Q: The target is an AAA+ ATPase domain-containing protein from Mycobacteriales: MRGGIVVGITGPPGAGKTTLARSLVDDFTSTLDPDSVGYVPMDGYHLSNAALDRLGRRDRKGAPDTFDVAGFVATLRRIADGGETVYAPDFDHTAGEPIAASLIIPATARLVVVEGNYLGLDEPGWRDVRPLLDRLIYVDADDATRRERLLRRHVEAGKSEAEARAWIATVDDPNAGLITGTRSRADTIIA

The starting design is an 82-residue minibinder: MEELRELLRELLRYIKALEEKIESKKFDEVSEEELDAAEDYFSEWFRKHPKYKILKEFVMSFLERARENFEAAKEKYEKELQ

Modelled complex:
């Protein structure tokens, strides 16, 4: 059998895509055998803070050019080819760093959920992601709802309320603008 | 929630049954009408349970892949018999 189905979940920051993705993974894992499900967060492909500093990109962390997109695509290709266990990075939100080889995508996976902001982005590097997905789901949310969720998330991650509001305005909102442009590339939109 | 989990178990049983027919080369035991009927069953379930409509994409993707695998294996087997 060829590799399992690969379903992407995308949407702007704070829309709830990570919550949806993890809930679906939990539901399928509890119903199917544990080796039938894999999860690949795009966040695990963040460049490290040291790499971002060297490139002069730390102040735009989260933008499309602050990720290892070629590494992400290579992982998705291995998953799509099937027949091997794949190890993928996760992201430690407290440290703000990727953690290598944290997630196991079993060779026997029948479903792999891929979650991230830029899965539908039509730019060099990122455009290679969409063909590797069997389905792409876009999670929509109104701006007030997603900003409230982001504020709570940033504060829980250690930012002051003032720092969180500044980051949302200068980083998250511009990135949400890019991601909104990818809405038409999804197979399904969830409000 | 228990109704969704039971649907997913039914889906897995169906997929495994098709895989067993492929492995045993018993392609004649599965008609096109049976494939269509199974897919209609799963699609109709979501019509009756609209609160789970998001998961329909996942279930129908599983069914599509399973049918593609079955048809490809059947075609390969039939060419080997020529």
């Amino acid at each position: 059998m060829r590799g399992g189905i690969v379903v992407g979940i995308t949407g702007p920051p704070g829309a709830g895509k990570t919550t949806l993705a993890r809930s679906l993974v939990d539901d399928f894992t509890s119903t199917l055998d544990p080796d039938s499900v894999g999860y690949v967060p795009m966040d695990g492909y963040h460049l490290s803070n040291a790499a971002l500093d060297r490139l002069g990109r730390r102040d735009r962390k989260g933008a499309p050019d602050t990720f290892d997109v070629a590494g992400f695509v290579a992982t998705l290709r291995r998953i799509a080819d099937g027949g091997e266990t794949v190890y993928a990075p996760d992201f430690d939100h407290t440290a703000g760093e990727p953690i290598a080889a944290s997630l196991i995508i079993p060779a026997t996976a029948r479903l792999v959920v891929v979650e991230g902001n830029y899965l539908g982005l039509d730019e060099p590097g990122w455009r290679d992601v969409r063909p590797l997905l069997d389905r792409l789901i876009y999670v929509d949310a109104d701006d007030a709802t997603r900003r409230e969720r982001l504020l709570r998330r940033h504060v829980e991650a250690g930012k002051s309320e003032a720092e969180a509001r500044a980051w949302i305005a200068t980083v998250d909102d511009p990135n949400a603008g890019l991601i909104t442009g990818t809405r038409s590339r999804a197979d399904t939109i969830i409000a | 929630m228990e109704e969704l989990r039971e649907l997913l178990r039914e889906l897995l049983r169906y997929i495994k049954a098709l895989e067993e027919k492929i492995e045993s080369k018993k392609f004649d035991e599965v008609s096109e009408e049976e494939l269509d009927a199974a897919e209609d069953y799963f699609s109709e379930w979501f019509r009756k349970h609209p609160k789970y409509k998001i998961l329909k994409e996942f279930v129908m993707s599983f069914l599509e892949r399973a049918r593609e695998n079955f048809e490809a294996a059947k075609e390969k087997y039939e060419k080997e018999l020529q």

Where do they meet?

A: Binder helices 1 and 3 cover a hydrophobic patch formed by the target's helical L24 and F28 and strand residues I5, V7, L111 and I137, bordered by its charged R110, D134 and R135. All structures and binding outcomes here are computed, not measured.

Q: Binder F62 rests against target I5, F28, R110 and L111. Might the F62Y variant be expected to bind more poorly?

A: Yes, poorer binding is expected. No reliable pose emerges, but the added hydroxyl may suit these largely nonpolar surroundings badly.

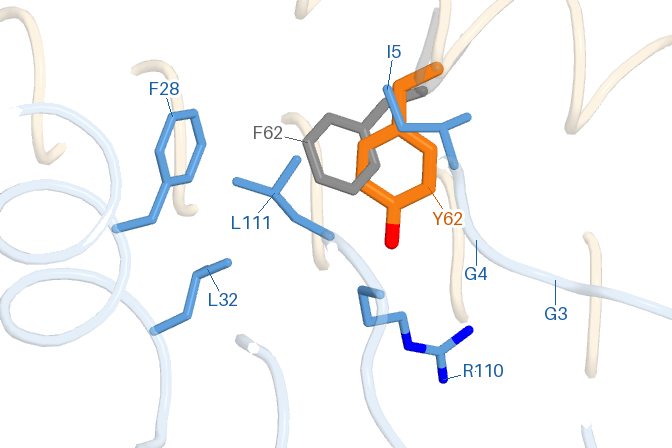
F62Y near target I5, F28, R110 and L111, with the old side chain gray, the new one orange and target residues blue. In every panel, a dashed line is a polar contact in that particular model; the description keeps to bonds found in a majority of the models.

Q: Binder R5 touches target T31, while binder R65 meets target I5, hydrogen-bonds to the G3/G4 backbone and salt-bridges D134. Does R5Q/R65D push affinity up or down?

A: Far down, by prediction, with no dependable pose. Aspartate could repel target D134, though the edits are not separated here.

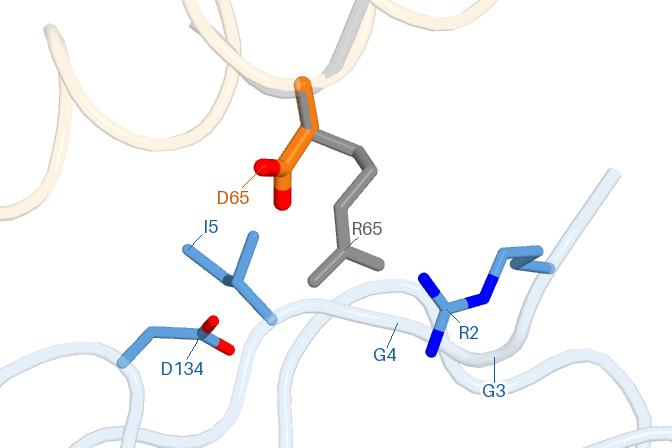
R65D laid onto the earlier pose, near target G3, G4, I5 and D134.

Q: Binder L12 lies against target L32 and R110. Does L12Q improve recognition?

A: No, predicted recognition worsens. Glutamine only grazes target L32, and binder R65 loses its hydrogen bond to target G3. A polar amide probably replaces leucine's packing poorly.

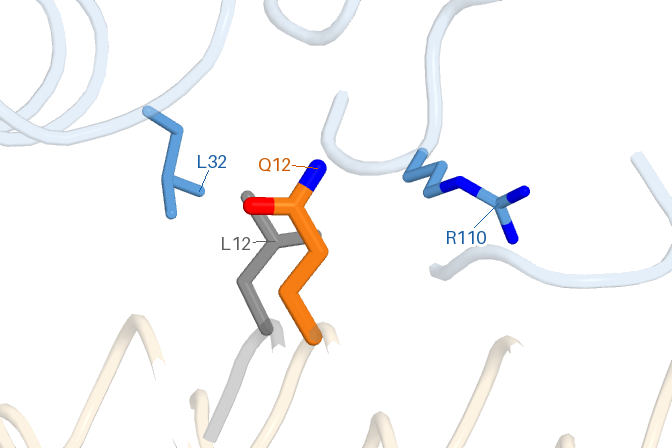
L12Q beside target L32 and R110.

Q: Binder E57 salt-bridges target R135 and hydrogen-bonds to T188. Is E57V enhancing, neutral or detrimental?

A: Enhancing, in the model, so it becomes the current lead. Valine nestles against both residues, although binder R65 loses its bond to target G3. Nonpolar contact may serve better here than polar bonds that compete with water.

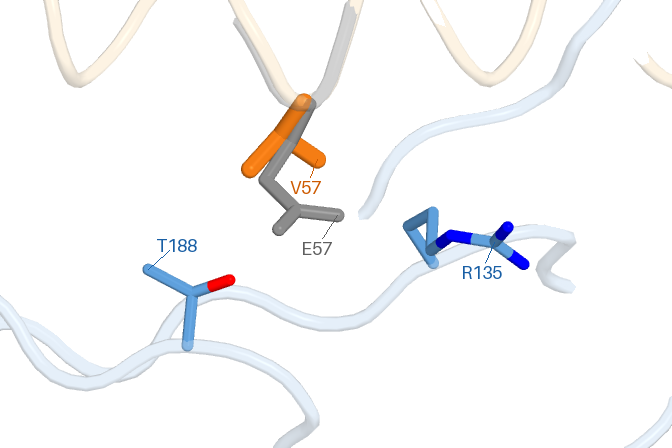
E57V beside target R135 and T188.

Q: Next to that valine, binder F58 contacts target V7, L24, F28, L111 and I137. In what direction, if any, would V57A/F58Y move binding?

A: Sharply downward, by prediction, leaving the pose uncertain. Alanine may give up packing, while tyrosine may bury a hydroxyl among hydrophobic residues.

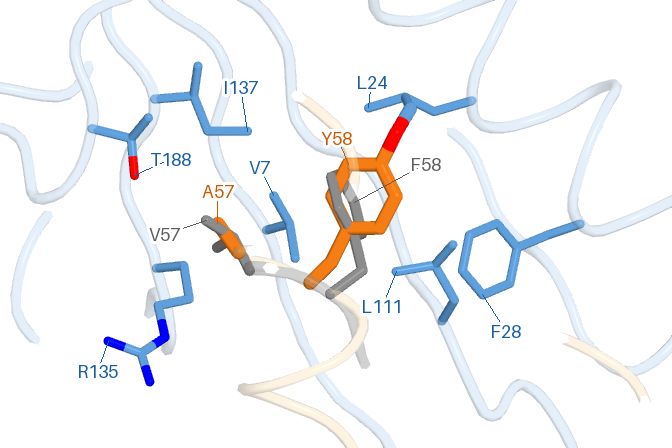
V57A/F58Y near target L24, F28, R135 and T188.

Q: Binder E19 forms a salt bridge with target R110. Relative to the current lead, would E19H raise or lower binding?

A: It is expected to lower it greatly. No trustworthy pose results; mostly neutral histidine presumably cannot sustain the charge pair.

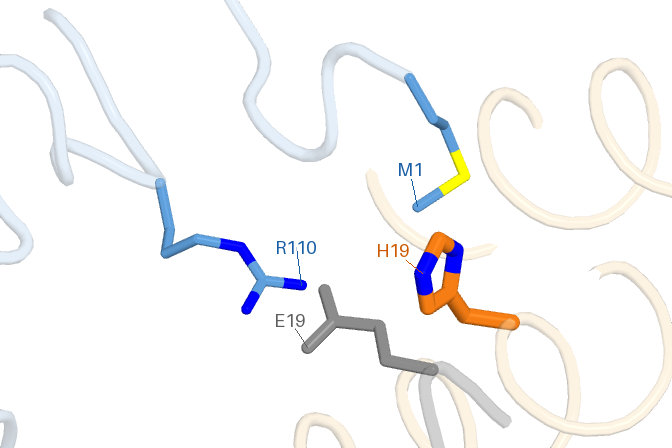
E19H beside target M1 and R110.

Q: Binder F58 occupies the hydrophobic patch. Might F58G be expected to bind more poorly, or better?

A: Much poorer binding is expected, with no settled placement. Glycine probably leaves a cavity and loosens the helix.

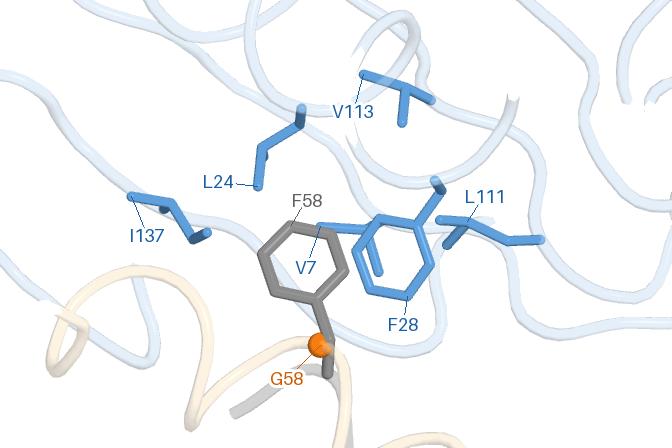
F58G among target V7, L24, F28, L111 and I137.

Q: Binder F62 touches target I5, R110 and L111, binder E64 salt-bridges target R135, and binder N69 hydrogen-bonds to the target's R2 backbone. Does F62P/E64L/N69Y push affinity up or down?

A: Steeply down, as computed, without a reliable pose. Proline may disrupt helix 3 and leucine cannot form the salt bridge, but no single edit can be blamed.

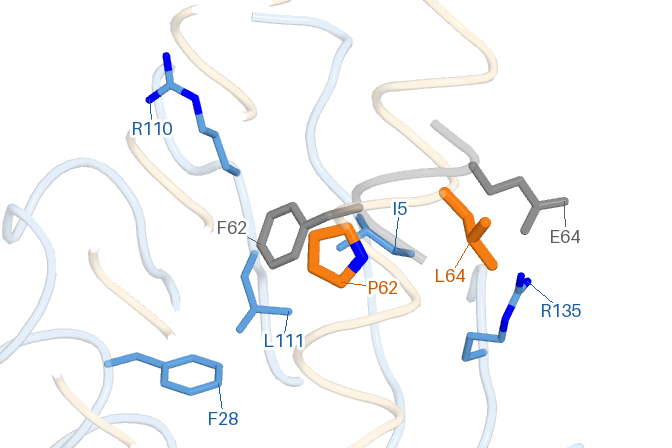
F62P/E64L near target I5, R110, L111 and R135.

Q: Binder R65 engages target G4, I5 and D134. Does R65E confer improved recognition?

A: No, predicted recognition is far worse, and the pose is unresolved. Glutamate's side chain cannot donate arginine's hydrogen bond and probably repels target D134.

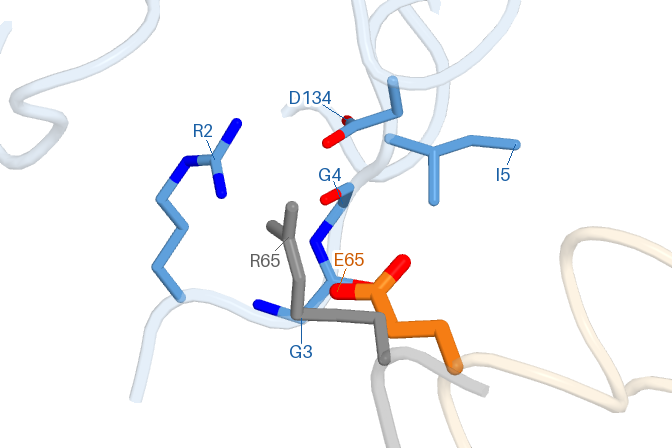
R65E near target G4, I5 and D134.

Q: Binder K16 grazes target R110, binder S61 touches target I5 and hydrogen-bonds to R135, and binder E64 pairs with that same arginine. How would you classify K16A/S61Y/E64R?

A: Strongly detrimental, by prediction, with no convincing pose. Tyrosine may crowd the interface and arginine may repel target R135; their shares are unknown.

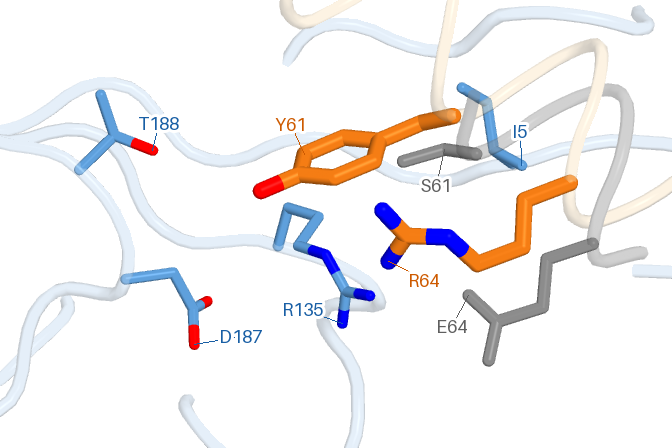
S61Y/E64R near target I5, R135, D187 and T188.

Q: Which way would F58Y alone move binding, given that ring's contacts across the hydrophobic patch?

A: Far downward, in the model, so it needs no help from V57A to do harm. The pose is uncertain, but extra bulk and a buried hydroxyl are plausible causes.

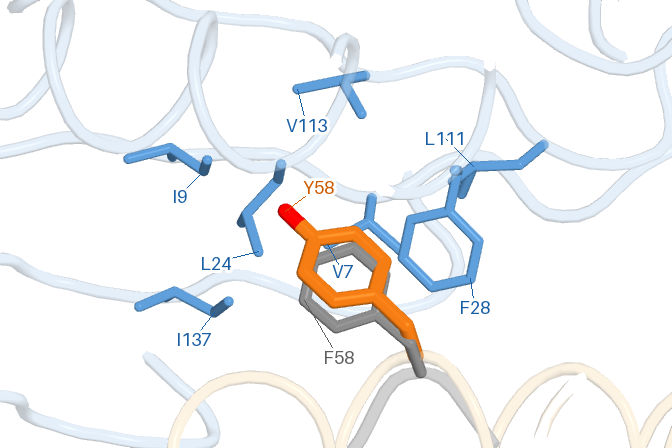
F58Y among target V7, L24, F28, L111 and I137.

Q: With binder R5 on target T31 and binder F58 in the patch, would R5K/F58V raise or lower binding?

A: It is predicted to raise it greatly, making this the current lead. Lysine skims target S30 and T31, and valine keeps the ring's partners except I137. Binder K53, I54 and F62 gain contacts with target I190, L24 and F28 respectively, while binder S61 leaves target I5. Valine may let the helix settle while retaining packing that glycine lacks, though R5K could also contribute.

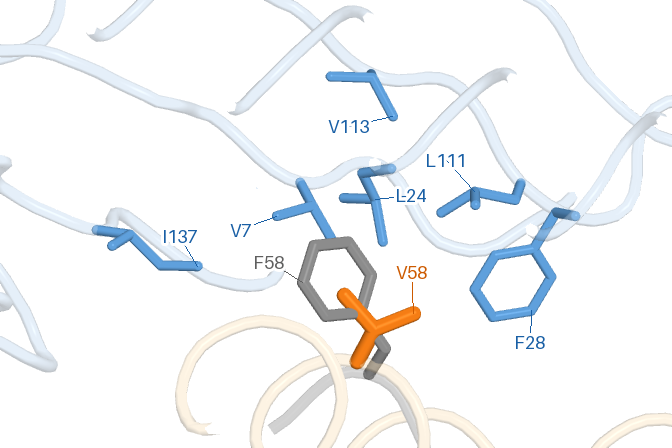
F58V among target V7, L24, F28 and L111.

Q: Binder I54 now sits against target L20 and L24. Might I54G bind more poorly, or better?

A: Poorer binding is expected. Glycine merely brushes target I137, T188 and I190. Binder R9 and S61 gain contacts, but its K53, L55 and V58 lose target I190, F28 and L24 respectively, suggesting that isoleucine helps seat this stretch.

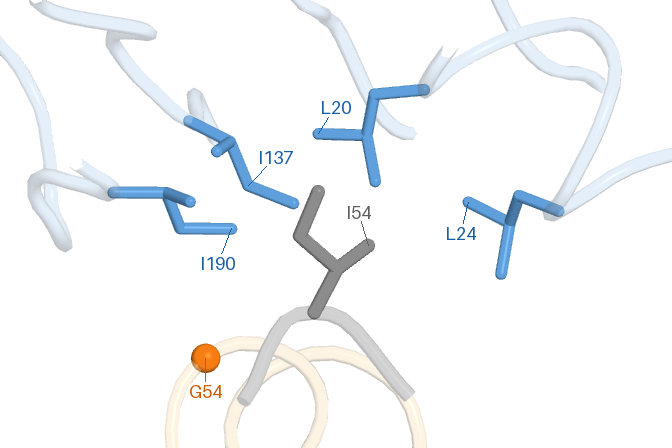
I54G near target L20, L24, I137 and I190.

Q: Binder A66 has no lasting target contact. Does A66N push affinity up or down?

A: Neither, it seems from the prediction, so it is not kept. Asparagine also stays clear, and new contacts from binder L8 to target D27 and binder N69 to target M1 bring no evident benefit.

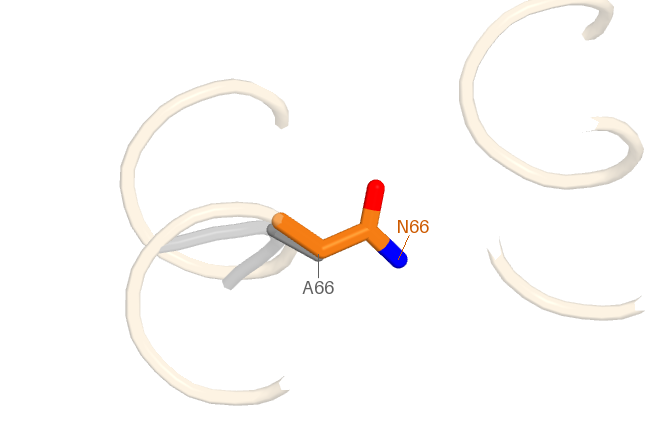
A66N, with no target residue close enough to draw.

Q: Binder E19 touches target M1 besides pairing with R110. Does E19N improve recognition?

A: No, modelled recognition worsens. Asparagine holds neither contact, which suggests, as histidine does, that the negative charge matters.

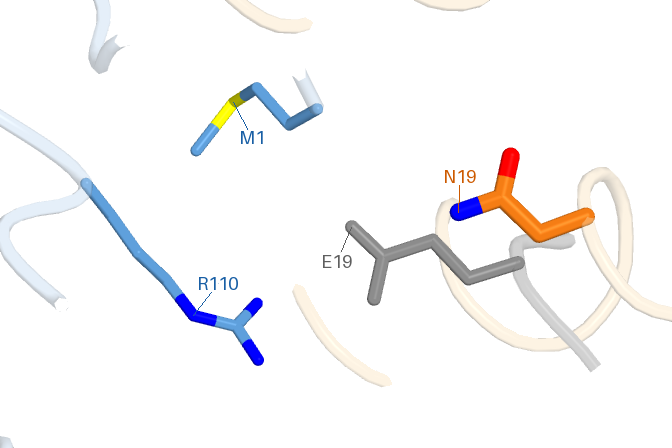
E19N beside target M1 and R110.

Q: Binder E32 makes no steady contact, binder L55 touches target F28, and binder E68 salt-bridges target R2. Is E32D/L55I/E68K enhancing, neutral or detrimental?

A: Enhancing, by prediction, and all three edits enter the current lead. Isoleucine meets target D27 and F28, binder D32 and K68 stay unengaged, and binder K16 gains a salt bridge to target D33. Broader packing may help, but no edit is isolated.

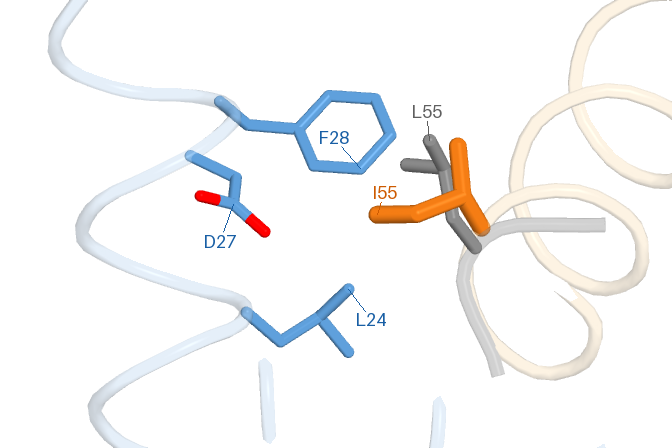
L55I near target L24, D27 and F28.

Q: In this lead, binder F62 contacts target I5, F28, R110 and L111. Which way would F62Y move binding here?

A: Far downward, as computed. Tyrosine hydrogen-bonds to the target's G3 backbone and touches G4, I5 and R110, but leaves F28 and L111. Binder K16 and R65 lose their links to target D33 and G3. The new bond apparently cannot repay these losses.

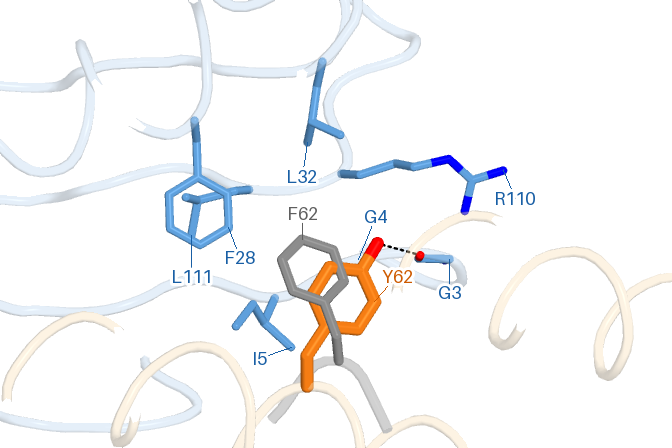
F62Y near target G3, G4, I5, F28 and L111.

Q: Binder S24 has no persistent target contact. Would S24E raise or lower binding?

A: Neither; predicted binding is about the same, and the edit is not kept. Glutamate also stays unengaged. The bridge from binder K16 to target D33 disappears, suggesting it contributes little.

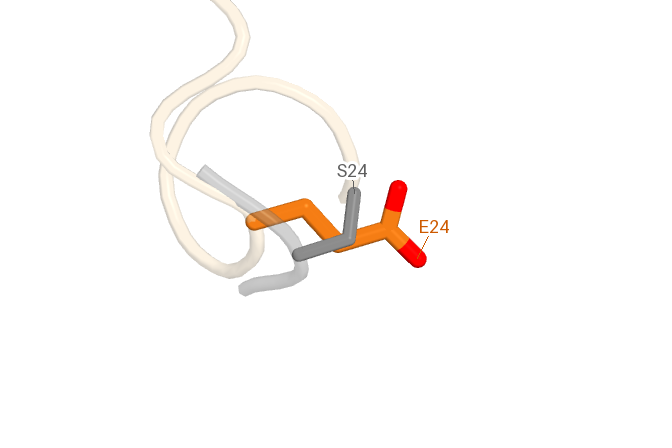
S24E, with no target residue close enough to draw.

Q: Which design is best overall?

A: The one carrying R5K/E32D/L55I/E57V/F58V/E68K, predicted to bind far better than the start, with a confidently modelled interface: MEELKELLRELLRYIKALEEKIESKKFDEVSDEELDAAEDYFSEWFRKHPKYKIIKVVVMSFLERARKNFEAAKEKYEKELQ

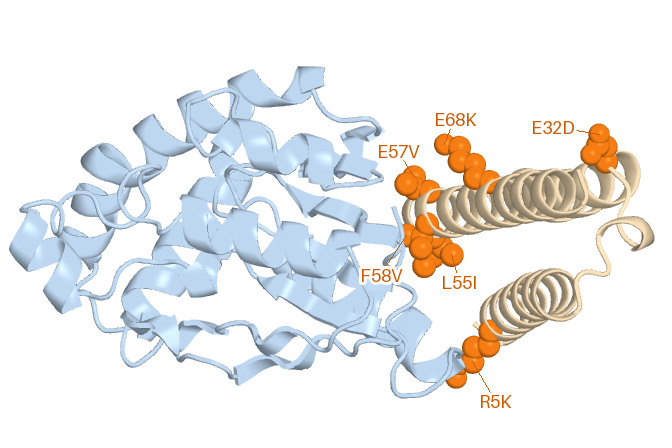
The final complex, with the target pale blue, the binder pale orange and side chains that differ from the start as orange spheres.

Q: What does this target want from a binder?

A: The predictions favor a compact hydrophobic face on helix 3. Binder I54, I55 and V58 cover the region around target L24 and F28, binder V57 lies on target R135, I137 and T188, and binder F62 spans target I5, F28 and L111. Valine at 57 helps on its own, whereas I55 and V58 are supported only alongside other edits. On helix 1, leucine at 12 adds packing against target L32.

Around that face, they favor complementary charges: binder E19 for target R110, binder R65 for target D134 and the G3/G4 backbone, and, less certainly, binder E64 for target R135. In the binder, they argue against tyrosine at 58 or 62, glycine at 54 or 58, glutamine at 12, losing the charge at 19 and reversing it at 65.